Designing a nanobody against a lytic transglycosylase

The target is a lytic transglycosylase from Enterobacterales: CFIHVIRDKGWVRVSFLDDDLKEFLLYSFKLLDNGTLFLSMAVHREFAKNGERGVGFLNVSSGTTYLFNEDGNTIVREESFEPHVLEESQTVTDISGNYDHFPEFGHYESLIRIER

The starting nanobody, numbered sequentially along its chain: DVQLVESGGGLVQAGGSLRLSCAASGFTIDDYIMYWGRQAPGKGREWVSGIEAFSDDTAYASSVKGRFTISRDNAKNTLYLQMNNLKPEDTALYYCVKRYSDYEDYSDFPGYLDYWGQGTQVTVSS

Modelled complex:
């Protein structure tokens, strides 16, 4: 598993790559004014097993996306591609665990537990 | 406001060709993953072909690879699907999709993530 961290314009994004360098988990954090992070988006992906892999267009078989607001409102998106089914819903989640600090290298356990 | 308007569908004989267009407004097409899907009567939706943001990387379903070509014209903000050697099993409603970006700031919740065109009908006769 590889961890790739990108910081841009008030965001920190943490990409978790498998041994084939495919991004199976993405956390997008909104950088708050006080320097803490709020997990505003989490994406989990599963990949097709037919050996199609590519730069650019991911060979994804299914995925789940959570979009979190600080008030607890959450969009949940579930998508699969064989067959193509897309479901989106809105709910309220407990976001108390969505706050964090910039991770030290090799210490990502808290970030992995923030799904939902 | 985001709009996607497909055109170019119609009735064509097997072995023929059609070029579908998807005119986009309200956003820059090169900034997003765009794709074509299709749905035949009584069947589930099928992903057909996609093109990456900021690049010419493309992908195709195995059923259309070698016969269909996705492209875009950034100056016209338009997505295309060139369909050659059409078969009766290609008969479907074809629609284009602006895929949401995993890397975009969604600070105020957009109300919906993807934008879908209404589609253009392609009918291939034997």

All structures and binding outcomes here are computational predictions, and none has been measured.

What does Y35V/F109S do to the starting design? It is predicted to impair binding greatly, so the start remains the parent sequence. Binder Tyr35 in CDR1 rests against target His84, while binder Phe109 in CDR3 covers target Leu67, Phe68, Asn69, Asn73 and Ile75. The variant cannot be placed reliably on the target. Shrinking both aromatic side chains probably sacrifices packing, though either could be responsible.

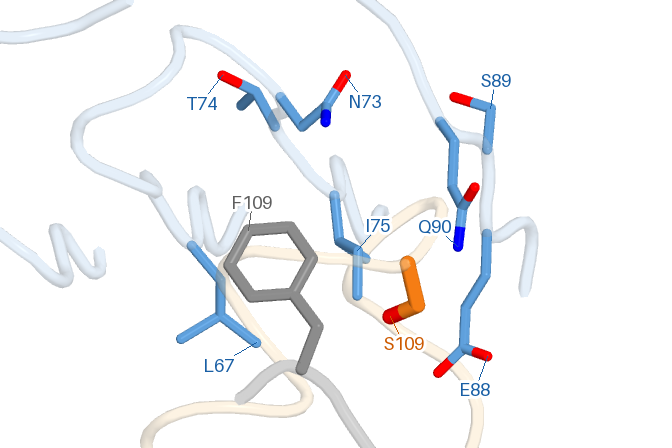
F109S is overlaid on the parent pose near target Leu67, Asn73 and Ile75, with the old side chain gray, the new one orange and target residues blue. Dashes in these pictures mark polar contacts in a single prediction; the description keeps to bonds found in a majority of the models.

How does Y100F/D108N, in CDR3, fare? This variant is predicted to bind more tightly and becomes the parent sequence. Binder Tyr100 hydrogen-bonds to target Thr65 and lies against Arg77. Phenylalanine gives up that bond but keeps the Arg77 contact and adds target Met41 and Leu67, suggesting that a nonpolar ring suits this patch. Binder position 108 makes no lasting contact in either form, although removing its charge may also contribute.

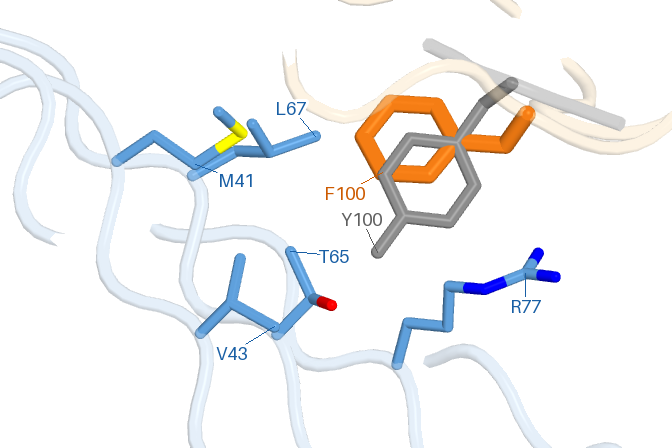
Y100F is shown among target Met41, Thr65, Leu67 and Arg77.

What follows from D30N/S107A, in CDR1 and CDR3? Predicted binding is much weaker, and neither substitution is kept. Binder Asp30 has no stable partner on the target, and Ser107 only grazes target Lys30 and Asn69. These contacts do not explain why the variant lacks a convincing binding mode.

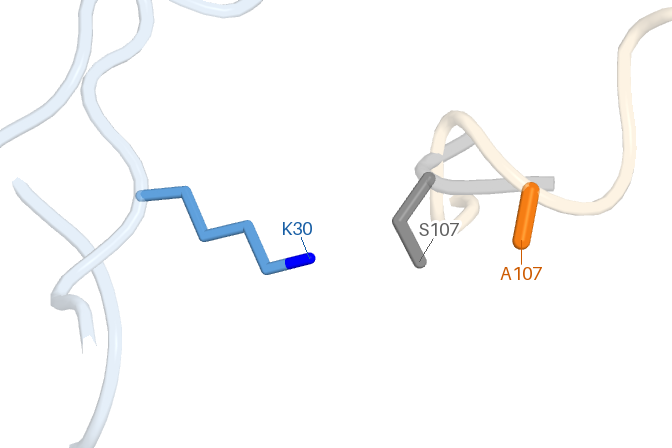
S107A is shown beside target Lys30.

Where does G50N/E104Y lead? By the model, this variant is far less likely to bind, so the parent sequence stays. Binder Gly50 in CDR2 just brushes target Leu58, as binder Glu104 in CDR3 does target Arg13. The new contacts are uncertain, but adding a side chain at a glycine may cause crowding, and losing the acid may weaken attraction to the arginine.

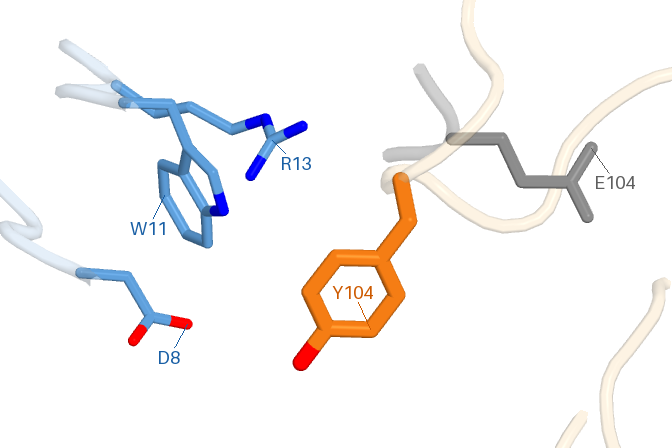
E104Y is overlaid on the parent pose near target Asp8, Trp11 and Arg13.

What happens with I51L/A59S/R99Y/D114K? The set is predicted to impair binding severely and is dropped, with no dependable placement on the target. In the parent's CDR3, Arg99 forms a salt bridge with target Glu79, and Asp114 forms one with target Arg77. Tyrosine cannot replace the first, and lysine would put a positive charge beside that target arginine. The CDR2 changes may matter too, since binder Ala59 meets target Arg53 and Leu58, and binder Ile51 skims the latter.

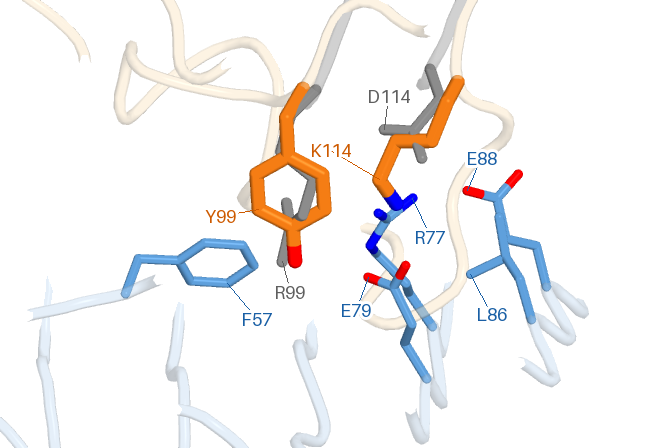
R99Y/D114K is overlaid on the parent pose near target Phe57, Arg77 and Glu79.

How does the binder respond to D57N/D102N/Y103R/L113Y? It is predicted to bind much more weakly, and the parent sequence stands. Binder Asp57 in CDR2 touches target Val55. In CDR3, Asp102 pairs with target Arg45, Tyr103 lies against target Arg13, and Leu113 contacts target Leu67, Arg77 and Glu88. The new arrangement is unresolved, but removing an acid and adding a base near target arginines plausibly spoils the charge match.

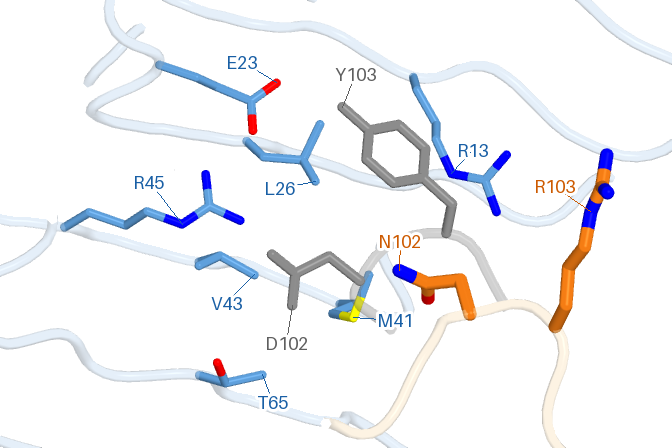
D102N/Y103R is overlaid on the parent pose near target Arg13, Glu23 and Arg45.

What about G50S/F100E? Binding becomes far less likely, by the model, and the pair is discarded. Binder Gly50 has only a glancing contact, whereas Phe100 sits against target Met41, Leu67 and Arg77. No trustworthy complex emerges. Glutamate could in principle pair with the arginine, but burying its charge beside methionine and leucine is probably costly.

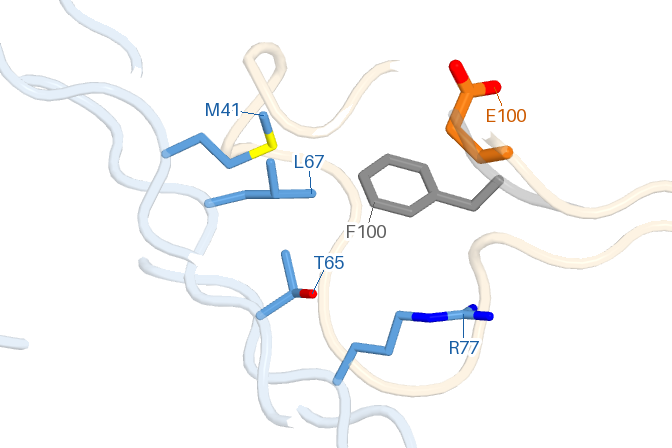
F100E is overlaid on the parent pose near target Met41, Leu67 and Arg77.

What is the effect of Y35R/G50N? Predicted binding weakens sharply, leaving the parent sequence unchanged. The binder trades the ring that meets target His84 for a flexible, charged chain, and gains bulk near target Leu58. Its position becomes uncertain. Each trial replacing binder Gly50 has so far fared badly, which hints at limited room, but none changes it alone.

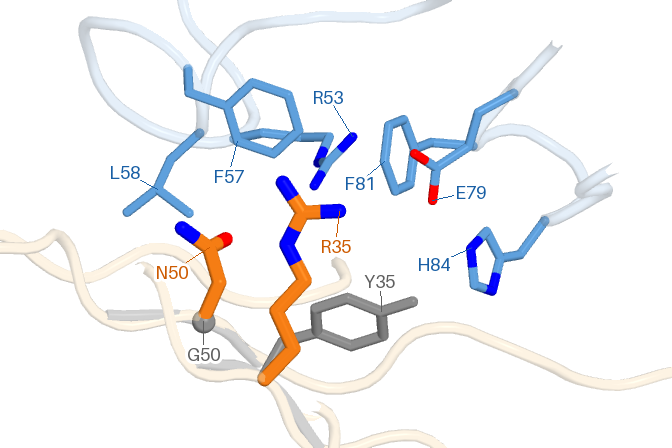
Y35R/G50N is overlaid on the parent pose near target Leu58, Phe81 and His84.

How does R99T/L113E compare with the parent sequence? It is predicted to bind far more weakly and is set aside. Threonine cannot reproduce binder Arg99's salt bridge to target Glu79 and may lose its packing against Phe57. Glutamate in place of binder Leu113 would bring a negative charge toward target Leu67 and Glu88. Both explanations are inferences, as the variant has no reliable pose.

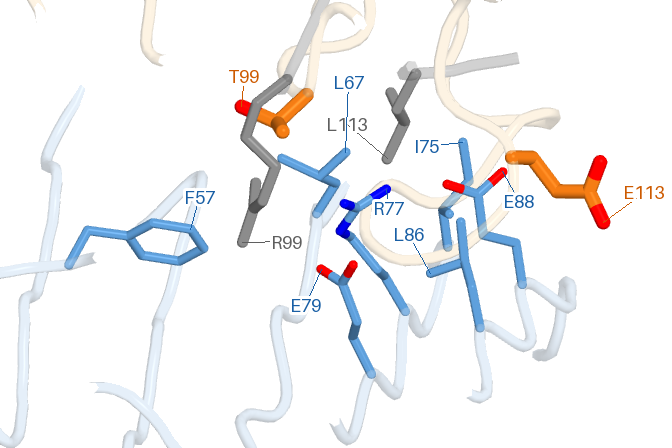
R99T/L113E is overlaid on the parent pose near target Phe57, Leu67, Glu79 and Glu88.

What comes of I33P/A59T/Y103N/E104Y? These substitutions are predicted to impair binding greatly, and none is retained. Binder Ile33 in CDR1 leans on target Phe57, while binder Tyr103 meets target Arg13 through packing and a backbone hydrogen bond. Proline may distort CDR1, and asparagine offers less surface than tyrosine, but the modelled complex is too uncertain to separate these effects from the other changes.

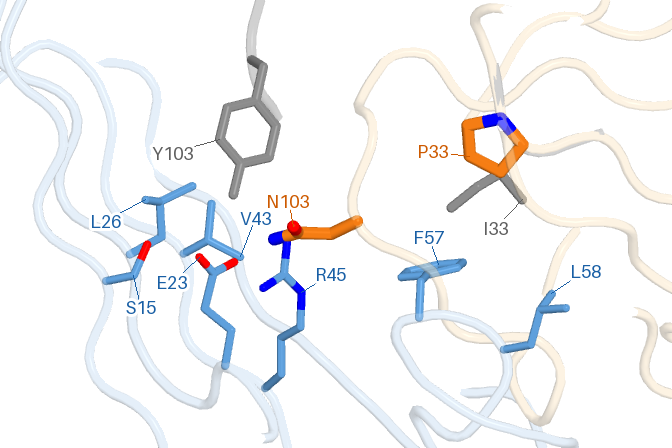
I33P/Y103N is overlaid on the parent pose near target Glu23, Leu26 and Phe57.

What does I33Q/A59L/F109Y/Y112L bring? The variant is predicted to bind more weakly and is not kept, though the setback is smaller than the earlier ones. Binder Ile33 contacts target Phe57, and binder Phe109 contacts target Leu67 and Ile75, so polar groups may be unwelcome at both sites. Leucine at binder position 59 could also crowd target Arg53 and Leu58, while binder Tyr112 hardly reaches target Glu88. The replacements' contacts cannot be assigned.

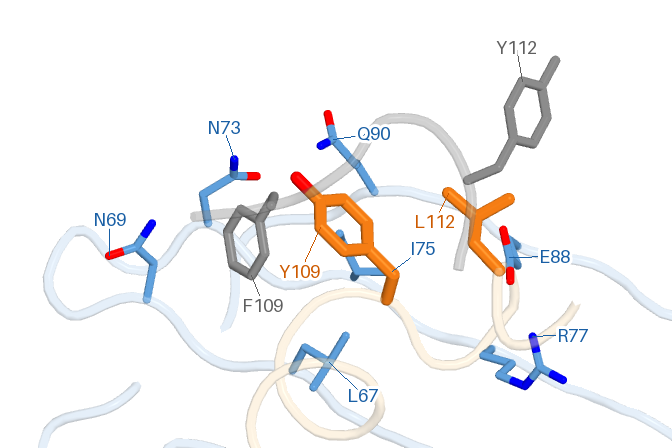
F109Y/Y112L is overlaid on the parent pose near target Leu67, Ile75 and Glu88.

How does CDR3 take R99K/F100M/D102Y/Y106F? By the model, the binder is much less likely to bind and has no clear placement, so the parent sequence holds. Lysine preserves the charge facing target Glu79, and methionine and phenylalanine could still pack near target Leu67. D102Y is the sharpest chemical change, removing the acid that pairs with target Arg45, but this trial cannot single it out.

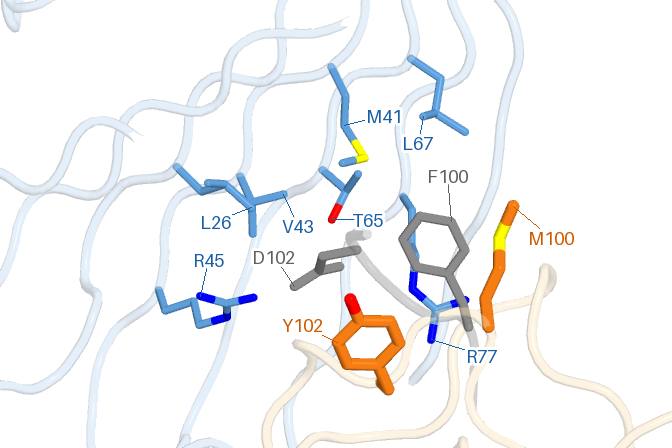
F100M/D102Y is overlaid on the parent pose near target Met41, Arg45 and Leu67.

What happens with D30S/D102E/S107A/Y112T? The set is predicted to improve binding and gives the new parent sequence. Binder Asp102 pairs with target Arg45 and touches Leu26, but sits near the target's like-charged Glu23. The longer glutamate keeps the salt bridge, avoids that close approach and lies against target Met41 and Val43. Binder Ser30, Ala107 and Thr112 make no persistent contacts, so D102E is a plausible, though unisolated, source of the gain.

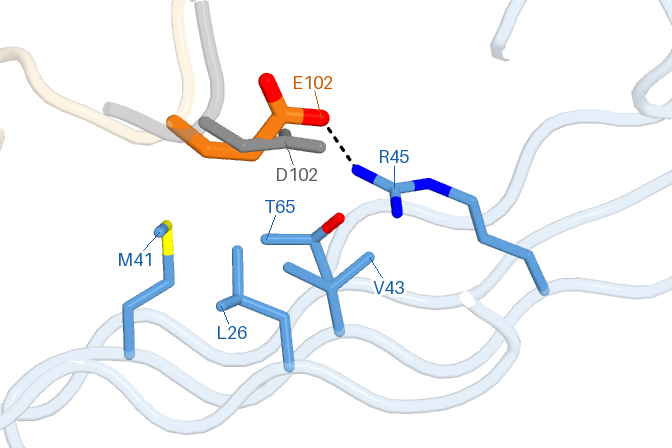
D102E is shown among target Leu26, Met41, Val43 and Arg45.

Where does S30N/E102D lead? Predicted binding is far weaker, and the parent sequence is retained. Binder Ser30 has no regular target partner, whereas Glu102 engages target Met41, Val43 and Arg45. The variant cannot be positioned with confidence. Shortening the acid may forfeit that packing, although earlier designs accommodate aspartate, so its cost probably depends on the surrounding sequence.

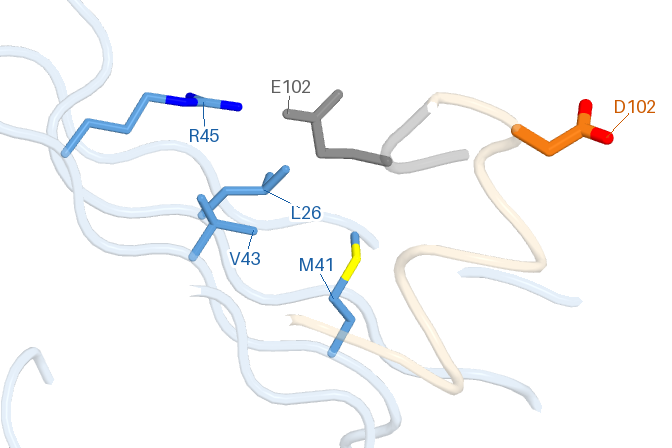
E102D is overlaid on the parent pose near target Met41, Val43 and Arg45.

What about S30N/F109L? This variant is predicted to bind more tightly and becomes the parent sequence. Binder Phe109 at this stage contacts target Ile75 and Gln90, while leucine settles against target Leu67, Asn69, Asn73 and Ile75. Elsewhere, binder Phe100 trades target Thr65 for Met41, and binder Tyr106 gains packing against target Ser40 and a hydrogen bond to its backbone. The smaller nonpolar side chain may let CDR3 seat better. Binder Asn30 makes no lasting contact, and its acceptance here points toward E102D as the previous trial's problem.

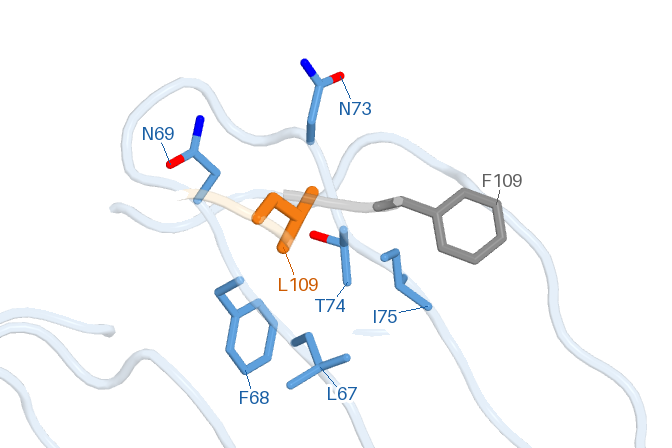
F109L is shown near target Leu67, Asn69, Asn73 and Ile75, with the old binder overlaid on the new pose.

How does G50E/R99K/E102K/Y106M fare? It is predicted to impair binding severely and is dropped. Lysine at binder position 102 would face target Arg45 with a like charge. Methionine cannot supply the hydroxyl of binder Tyr106, a residue that hydrogen-bonds to the backbone of target Ser40 and Phe68 and covers Met41 and Leu67. With the variant's placement in doubt, the other two substitutions may share the blame.

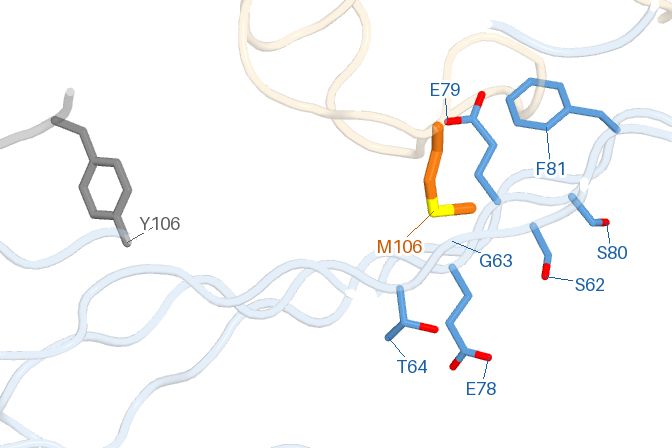
Y106M is overlaid on the parent pose, with target Ser62, Thr64, Glu78 and Ser80 among the residues drawn.

What results from I33T/A107L/L113H/D114A? Binding is much less likely, by the model, so the parent sequence stays. Alanine removes binder Asp114's salt bridge to target Arg77, while threonine and histidine add polarity where the binder meets target Phe57 and Leu67. Binder Ala107 bonds to target Lys30 through its backbone, which a bulkier residue might displace. No credible pose is available to distinguish these possibilities.

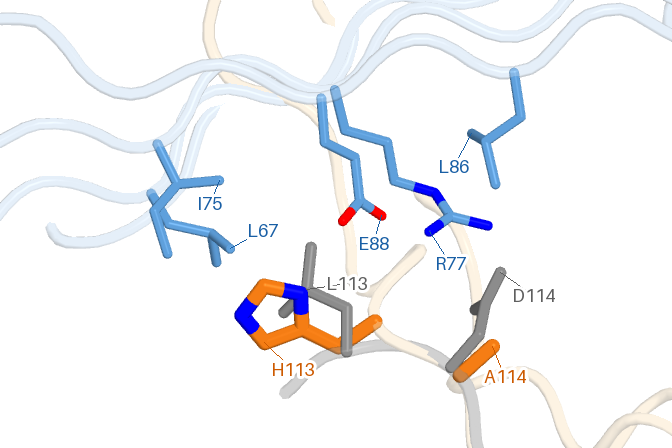
L113H/D114A is overlaid on the parent pose near target Leu67, Arg77 and Glu88.

What does R99H/A107R do? The variant is predicted to bind far more weakly and is not carried forward. Its contacts are unresolved, but histidine, shorter and mostly neutral, is unlikely to maintain binder Arg99's salt bridge to target Glu79. Arginine at binder position 107 may also be repelled by target Lys30.

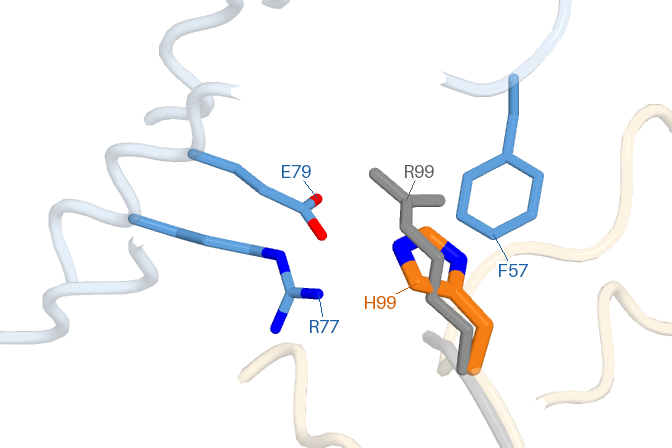
R99H is overlaid on the parent pose near target Phe57, Arg77 and Glu79.

The best design overall carries D30N/Y100F/D102E/S107A/D108N/F109L/Y112T. It is predicted to bind far more tightly than the start, with moderate confidence in its modelled interface.

Its sequence is: DVQLVESGGGLVQAGGSLRLSCAASGFTINDYIMYWGRQAPGKGREWVSGIEAFSDDTAYASSVKGRFTISRDNAKNTLYLQMNNLKPEDTALYYCVKRFSEYEDYANLPGTLDYWGQGTQVTVSS

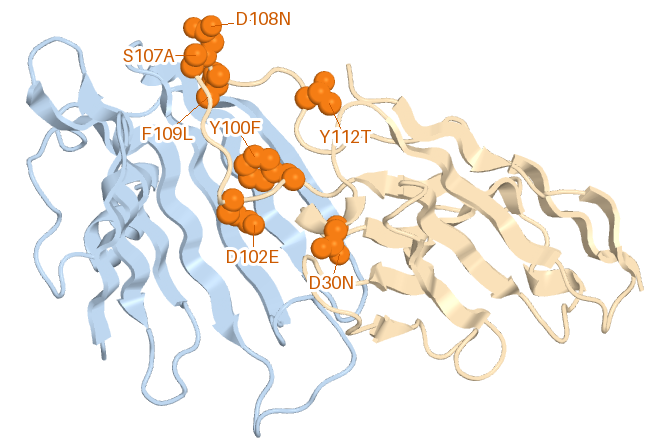
The whole final complex is shown with the target pale blue, the binder pale orange and the side chains that differ from the start as orange spheres.

The predictions favor a binder whose CDR3 lays nonpolar side chains across the target's strands around Met41, Leu67 and Ile75. Binder Phe100, Leu109, Pro110 and Leu113 supply that surface, and Tyr106 adds both a ring and hydrogen bonds. Binder Tyr103 reaches target Arg13, Glu23 and Leu26. On the target's loops, Phe57 takes the binder's nonpolar Ile33, Leu58 takes a hydrogen bond from binder Glu52, and His84 takes the binder's aromatic Tyr35 and framework Trp47.

Around this packing, the predictions favor complementary charges: binder Arg99 for target Glu79, and binder Glu102, Asp105 and Asp114 for target Arg45, Arg13 and Arg77, respectively. They disfavor removing or reversing charges at binder positions 99, 102 and 114, placing polar side chains at 33, 100, 109 or 113, and enlarging Gly50. Because every trial combines substitutions, these preferences are patterns across variants, and each individual residue's share remains an inference.